Mutating a nanobody against a PadR family regulator

The target was a PadR family transcriptional regulator from Cytophagales, possibly a single domain of it: MSLHLGVLEEIILIILLSKEETYGFDIAVEYESQFNQTISLPAIHVVLKRLEKKDLVSTRMGEPTQERGGKRKRLYKATSKGYEAARTLQEKRTELWKGVPSFNVAAQ

The starting nanobody, numbered sequentially along its chain, was: QVQLQESGGGLVQAGGSLRLSCVASGRTESLYGRVWFRQAPGKERKFVAAISDSYTKYAESVKGRFTISRDNAKNTVHLQMNSLKPEDTAVYYCHSYSDSDDDDYWGKGTQVTVSS

The predicted pose of the binder on its target:
Amino acid sequence: MSLHLGVLEEIILIILLSKEETYGFDIAVEYESQFNQTISLPAIHVVLKRLEKKDLVSTRMGEPTQERGGKRKRLYKATSKGYEAARTLQEKRTELWKGVPSFNVAAQ
Amino acid sequence: QVQLQESGGGLVQAGGSLRLSCVASGRTESLYGRVWFRQAPGKERKFVAAISDSYTKYAESVKGRFTISRDNAKNTVHLQMNSLKPEDTAVYYCHSYSDSDDDDYWGKGTQVTVSS
Repeated sequence: MSLHLGVLEEIILIILLSKEETYGFDIAVEYESQFNQTISLPAIHVVLKRLEKKDLVSTRMGEPTQERGGKRKRLYKATSKGYEAARTLQEKRTELWKGVPSFNVAAQ
Repeated sequence: QVQLQESGGGLVQAGGSLRLSCVASGRTESLYGRVWFRQAPGKERKFVAAISDSYTKYAESVKGRFTISRDNAKNTVHLQMNSLKPEDTAVYYCHSYSDSDDDDYWGKGTQVTVSS
């Protein structure tokens, strides 16, 4: 179900939607730059595997490079289903927020 | 399996420049890129800049003043820091990820102190 996206799953999916196709390292860097918080590559890969299992992300092997001993790296891209899931959640969060009353945060 | 070592820190007057280096050794073929973080006393570690095969990224606070570059032949990443300000005072850490063993690597850091 689209409502079972975790917070980190949604964030990573949105990062992928903002890019065409990229590597796990680049996703981690985008997260770290946006949130000023470190995130491990294993954590990113766990989330990407869950998104792939849900068909929200697709993967392919990229071209080998000599800098990595000729090994191919996995590229990630959001699917159209991933776009719709993220858009639906954003719309629902916006509707819920409309019910939030004003608070005087300046007094705190 | 991978070691990262920073160098090039020191004391500099405001408006001055420093060039940091991060040398990787060991199984470096598993590294995709490098990230610089910094940590001021009593503050959380903050992103500074990153470089990979496909792009570079800078924190907004350093854009136009800092330049990250890479020398693949020496497994070295540099951070050229110009127009330094007292708020740039921090320990600067080199950081990277390994694709093959899903591990994070950190250097021990190099101190940068900018006096007014």

Nothing was measured in the lab; every structure and effect came from computer prediction.

Round 1 made G33S/I51F in the binder. G33 in CDR1 and I51 in CDR2 each only grazed target F25. With this pair, binding was expected to decrease relative to the starting design, which was kept. S33 packed against F25, but binder S52 lost its hydrogen bond to target D26 and binder Y32 left target K73. The added bulk may have shifted both loops.

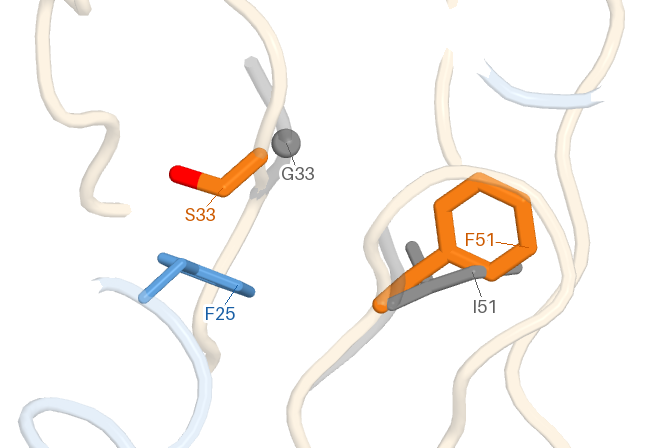
G33S/I51F near target F25, with the old binder laid onto the new pose, old side chains gray, new ones orange and target residues blue. Dashes in these pictures mark polar contacts in a single prediction; the text counts only contacts that most of the models share.

Round 2 tried L31I/S100A. Binder L31 brushed target R68, and S100 in CDR3 had no lasting contact. The pair did not move predicted binding and was set aside. Neither new residue engaged the target, so these conservative swaps probably had little to disturb.

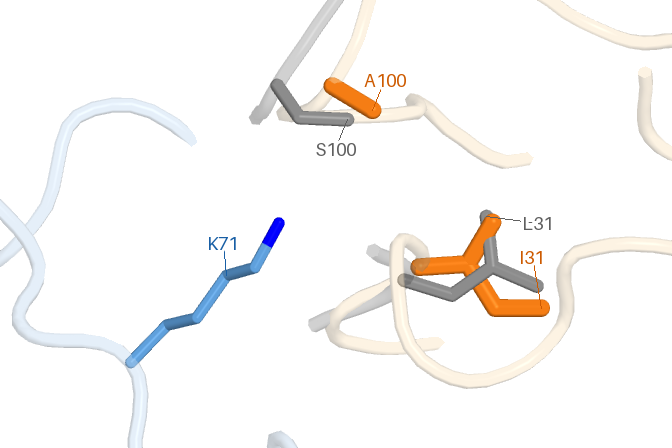
L31I/S100A, shown with target K71.

Round 3 combined R34T/S54T/S100V. Binder R34 skimmed target F25, while S54 and S100 had no steady partners. The prediction placed this variant level with the starting design, which stayed. T54 came just within reach of target Y23 and D26, and V100 rested against target K71, contacts apparently too peripheral to matter.

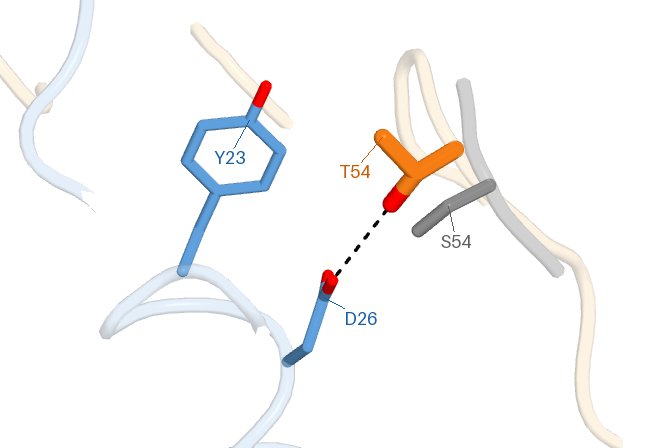
S54T beside target Y23 and D26.

Round 4 introduced G33Y/S52M. Binder G33 lay at the edge of target F25, while S52 packed against that ring and hydrogen-bonded to target D26. This sequence was predicted to bind far more loosely and was discarded. No reliable pose emerged, so its contacts were unknown. Methionine cannot replace serine's hydroxyl, and both larger side chains may have crowded F25.

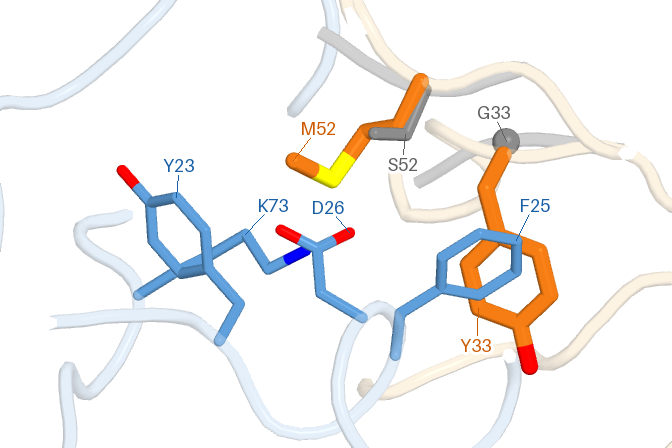
S52M/G33Y laid onto the earlier design's pose, with target Y23, F25, D26 and K73.

Round 5 brought S54T/Y97A/D99E. Binder S54 was free of the target, Y97 leaned on target L41, and D99 formed a salt bridge with target K73. Together these helped predicted binding and became the best design so far. T54 hydrogen-bonded to target D26, and A97 packed against target F25 and L41. E99 traded the salt bridge for hydrogen bonds to target H45 and the backbone of G24 and F25. That backbone begins a helix, where exposed amide groups suit a carboxylate. Removing tyrosine may have opened the way, though the mutations' shares could not be separated.

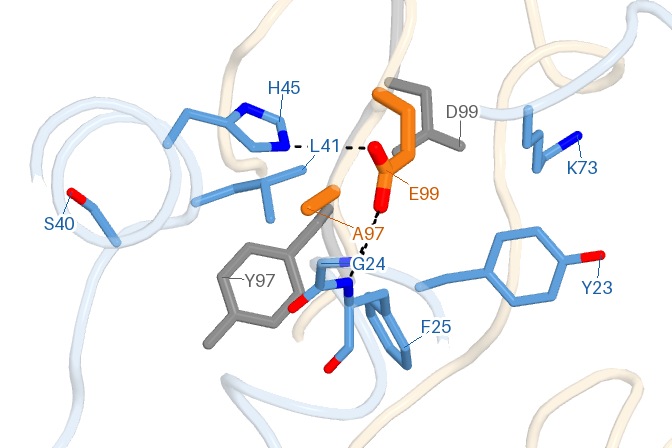
D99E/Y97A among target G24, F25, L41, H45 and K73.

Round 6 tested A97W/S98F/E99L. Binder A97 sat against target F25 and L41, S98 grazed L41, and E99 held its new hydrogen bonds. Binding was expected to fall below the best design so far, and the set was dropped. W97 reached further, to target A28 and E32, but F98 found no partner and L99 moved to target K73. Binder D102 and D104 also lost hydrogen bonds. The extra hydrophobic contact seemingly could not repay the polar network.

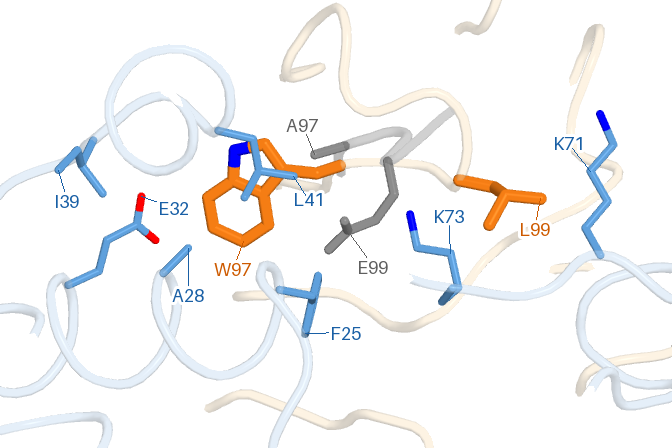
A97W/E99L with target F25, A28, E32, L41 and K73.

Round 7 made Y55L alone. Binder Y55 in CDR2 lay against target D26 and V29 and hydrogen-bonded to the D26 backbone. The mutation improved predicted binding and was carried forward. L55 kept both packing partners without the hydrogen bond, suggesting that a compact aliphatic side chain fitted this helix face better than an aromatic ring.

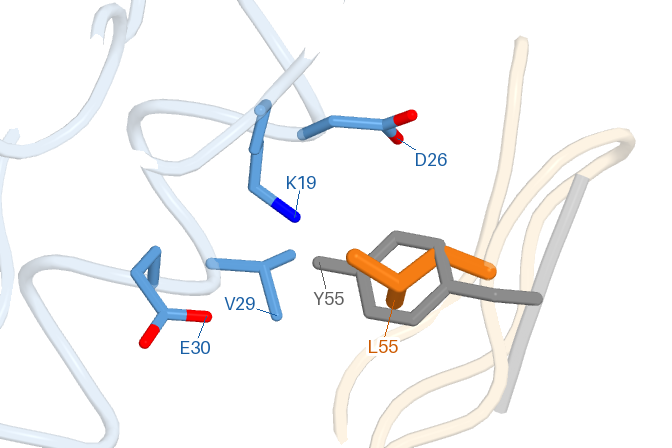
Y55L against target D26 and V29.

Round 8 tried I51V, at a binder position that scarcely met target F25. The prediction put it level with the best design so far, and isoleucine stayed. Valine grazed F25 just as lightly, so the missing carbon probably contributed little.

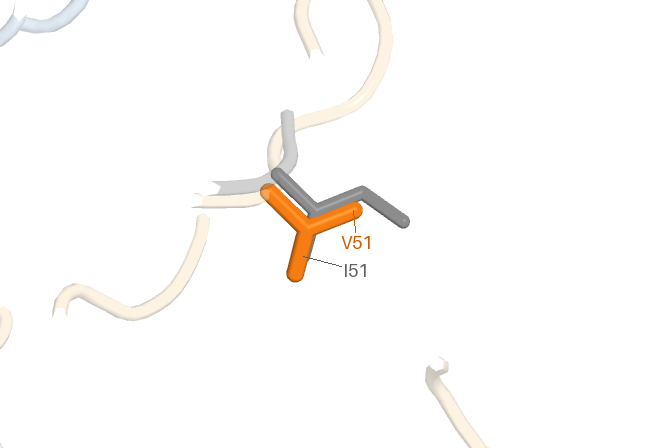
I51V, with no target residue close enough to draw.

Round 9 made E29Q in CDR1, where binder E29 brushed target R68. The sequence was predicted to bind just as tightly as before and was not kept. Q29 had no steady contact, implying that the charge here had done little.

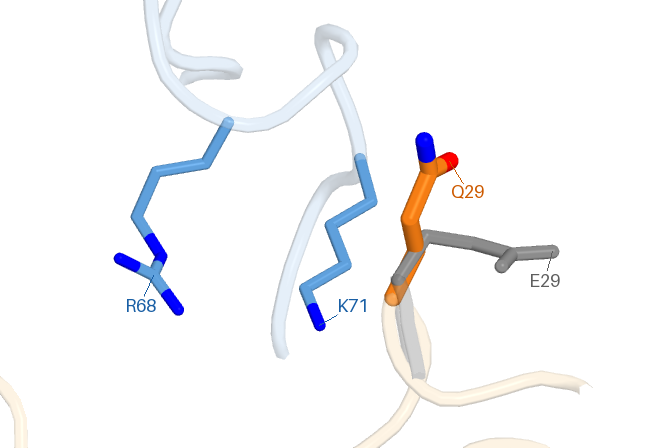
E29Q near target R68 and K71.

Round 10 paired Y32D/D102N. Binder Y32 spread over target Y23, F25, R68 and K73, while D102 lay against target P42 and H45, hydrogen-bonding to the latter. The pair helped predicted binding and joined the best design so far. D32 touched only F25 and K73, but formed a salt bridge with the lysine. N102 retained P42 and the hydrogen bond. The new charge pairing was a plausible cause, although neutralizing position 102 may also have contributed.

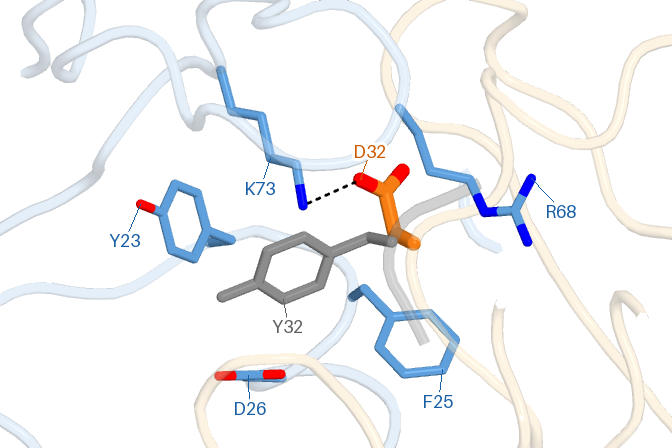
Y32D with target Y23, F25, R68 and K73.

Round 11 tested G33E/D103P. Binder G33 had only slight contact with target F25, as did D103 with target L41 and P42. Binding was expected to decrease sharply, and both were rejected. E33 packed on F25 and paired with target K73, but binder D32 lost its packing against both, and binder S52 switched its hydrogen bond from target D26 to Y23. A side chain at 33 again seemed to displace its neighbors, though P103, now out of contact, could also have distorted CDR3.

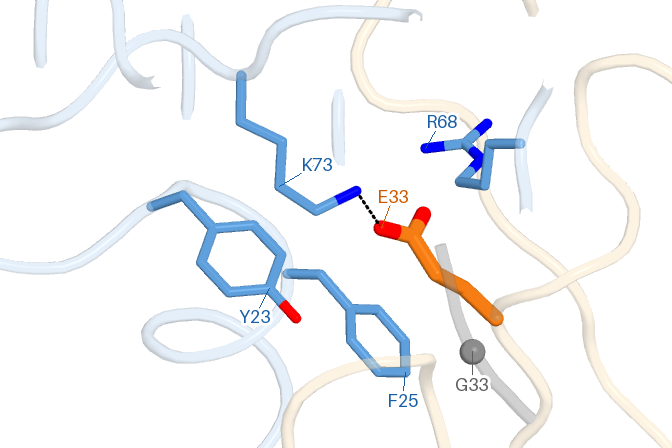
G33E with target Y23, F25, R68 and K73.

Round 12 introduced A50H/I51P/K57E. Binder A50 packed against target V29, I51 grazed target F25, and K57 lay along target V29, E30 and S33, salt-bridged to E30. The set greatly impaired predicted binding and was abandoned. H50 still met V29, but E57 put a negative charge beside E30, and binder S52 lost both F25 and D26. Charge repulsion and a backbone strained by proline were both plausible causes.

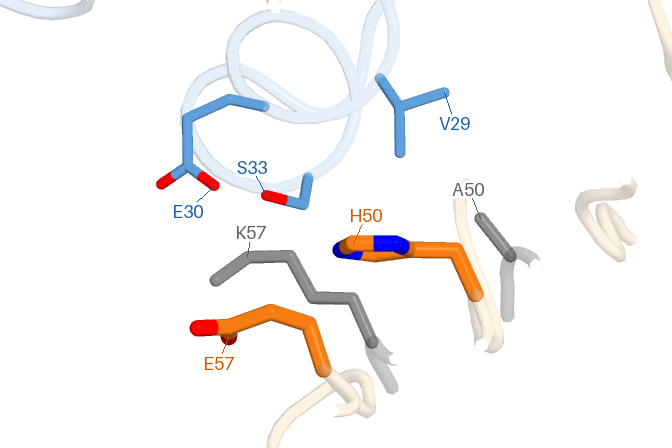
K57E/A50H facing target V29, E30 and S33.

Round 13 combined E29Y/V35W/D53R. Binder E29 skimmed target R68, V35 packed against target F25, and D53 sat near the like-charged target E67. The prediction placed this variant far below the best design so far, which stood. W35 added contacts with target V29 and E32, and R53 gained a salt bridge to E67 but approached the positive target K73. Binder F47 lost V29. Tryptophan may have crowded the center, though the contacts did not clearly explain so large a drop.

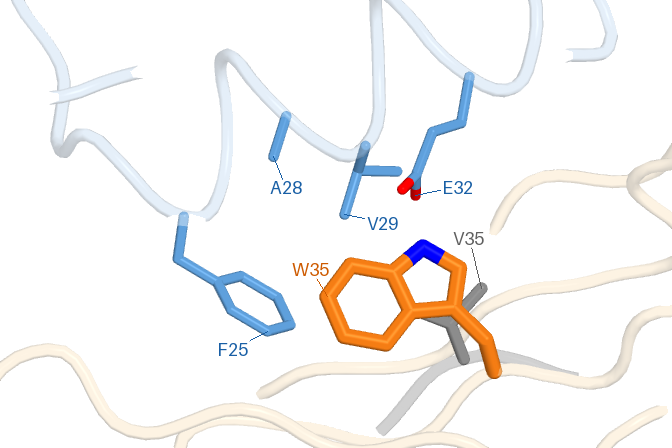
V35W against target F25, A28, V29 and E32.

Round 14 made D32Y/T54S/E99D, restoring three starting residues. Binder D32 paired with target K73, T54 bonded to target D26, and E99 to target G24, F25 and H45. The sequence was predicted to bind about as tightly and was not adopted. Y32 regained its broad packing, S54 bonded to D26, and D99 reached the G24 and F25 backbone. Either option therefore seemed workable at each position, hinting that the retained A97 and N102 mattered in the earlier gains.

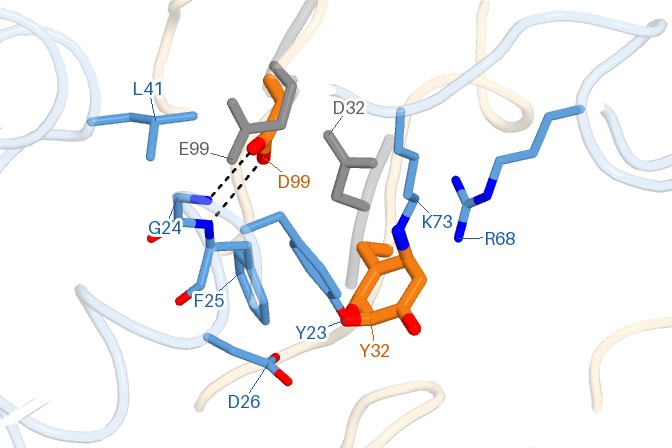
E99D/D32Y with target Y23, G24, F25, L41, R68 and K73.

Round 15 tried E29D/A97R/E99D. Binder E29 brushed target R68, A97 touched target F25 and L41, and E99 bonded to target H45 and the start of the helix. These mutations hurt predicted binding and were dropped. D29 stayed peripheral and R97 gained a salt bridge to target E32, but D99 kept only its H45 bond. Since aspartate had reached the backbone alongside A97, the bulky arginine probably interfered.

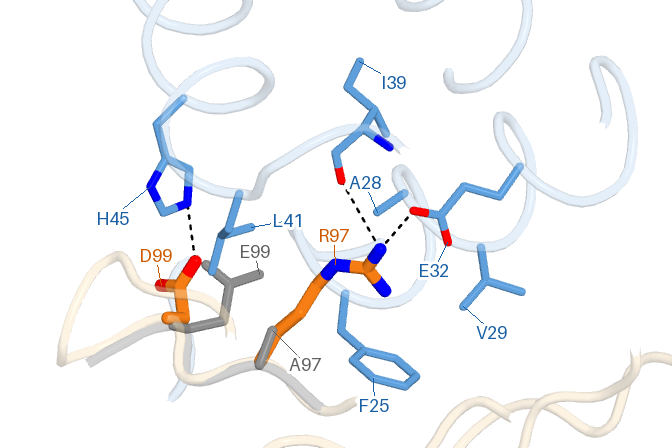
E99D/A97R with target G24's neighbor F25, and target E32, L41 and H45.

Round 16 revisited I51V, with binder I51 still at the fringe of target F25. Binding was again expected to stay level, and isoleucine remained. Valine made the same faint contact, consistent with a minor role at the interface.

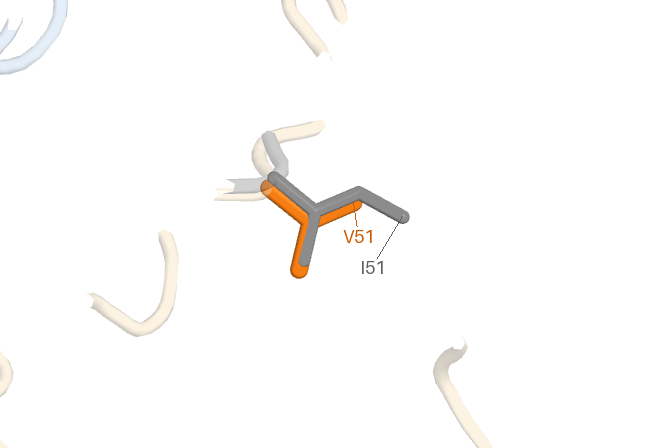
I51V, with no target residue near enough to show.

The best design overall came from round 10. It carried Y32D/S54T/Y55L/Y97A/D99E/D102N, had a confidently modelled interface, and was predicted to bind far better than the start: QVQLQESGGGLVQAGGSLRLSCVASGRTESLDGRVWFRQAPGKERKFVAAISDTLTKYAESVKGRFTISRDNAKNTVHLQMNSLKPEDTAVYYCHSASESDNDDYWGKGTQVTVSS

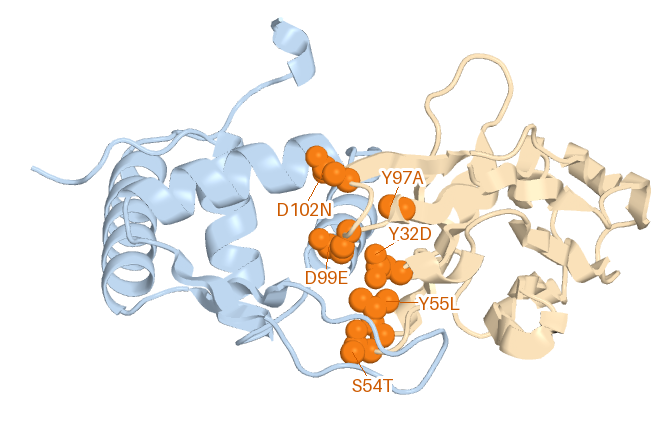
The final complex, with the target pale blue, the binder pale orange and side chains that differ from the start as orange spheres.

The predictions favored compact side chains around target F25, V29 and L41: binder V35, A50, A97 and L55, the last being the only gain traced to a single mutation. Binder framework residues F37, F47 and W106 supplied aromatic packing along target V29, E32, S33 and T38 in the final model. The preferred polar partners were small hydroxyl residues at binder 52 and 54 for target D26, lysine at 57 for target E30, an acid at 99 for the backbone of target G24 and F25, and asparagine at 102 for target H45. Binder 32 accepted aspartate or tyrosine beside target K73, while 29, 31, 51 and 100 tolerated conservative swaps.

The predictions disfavored variants that replaced binder G33, enlarged 35, 52 or 97, removed the acid at 99, reversed the charge at 57 or introduced proline, although each change came with others. Added contacts, even salt bridges, repeatedly failed to help when the existing packing and hydrogen bonds were disturbed.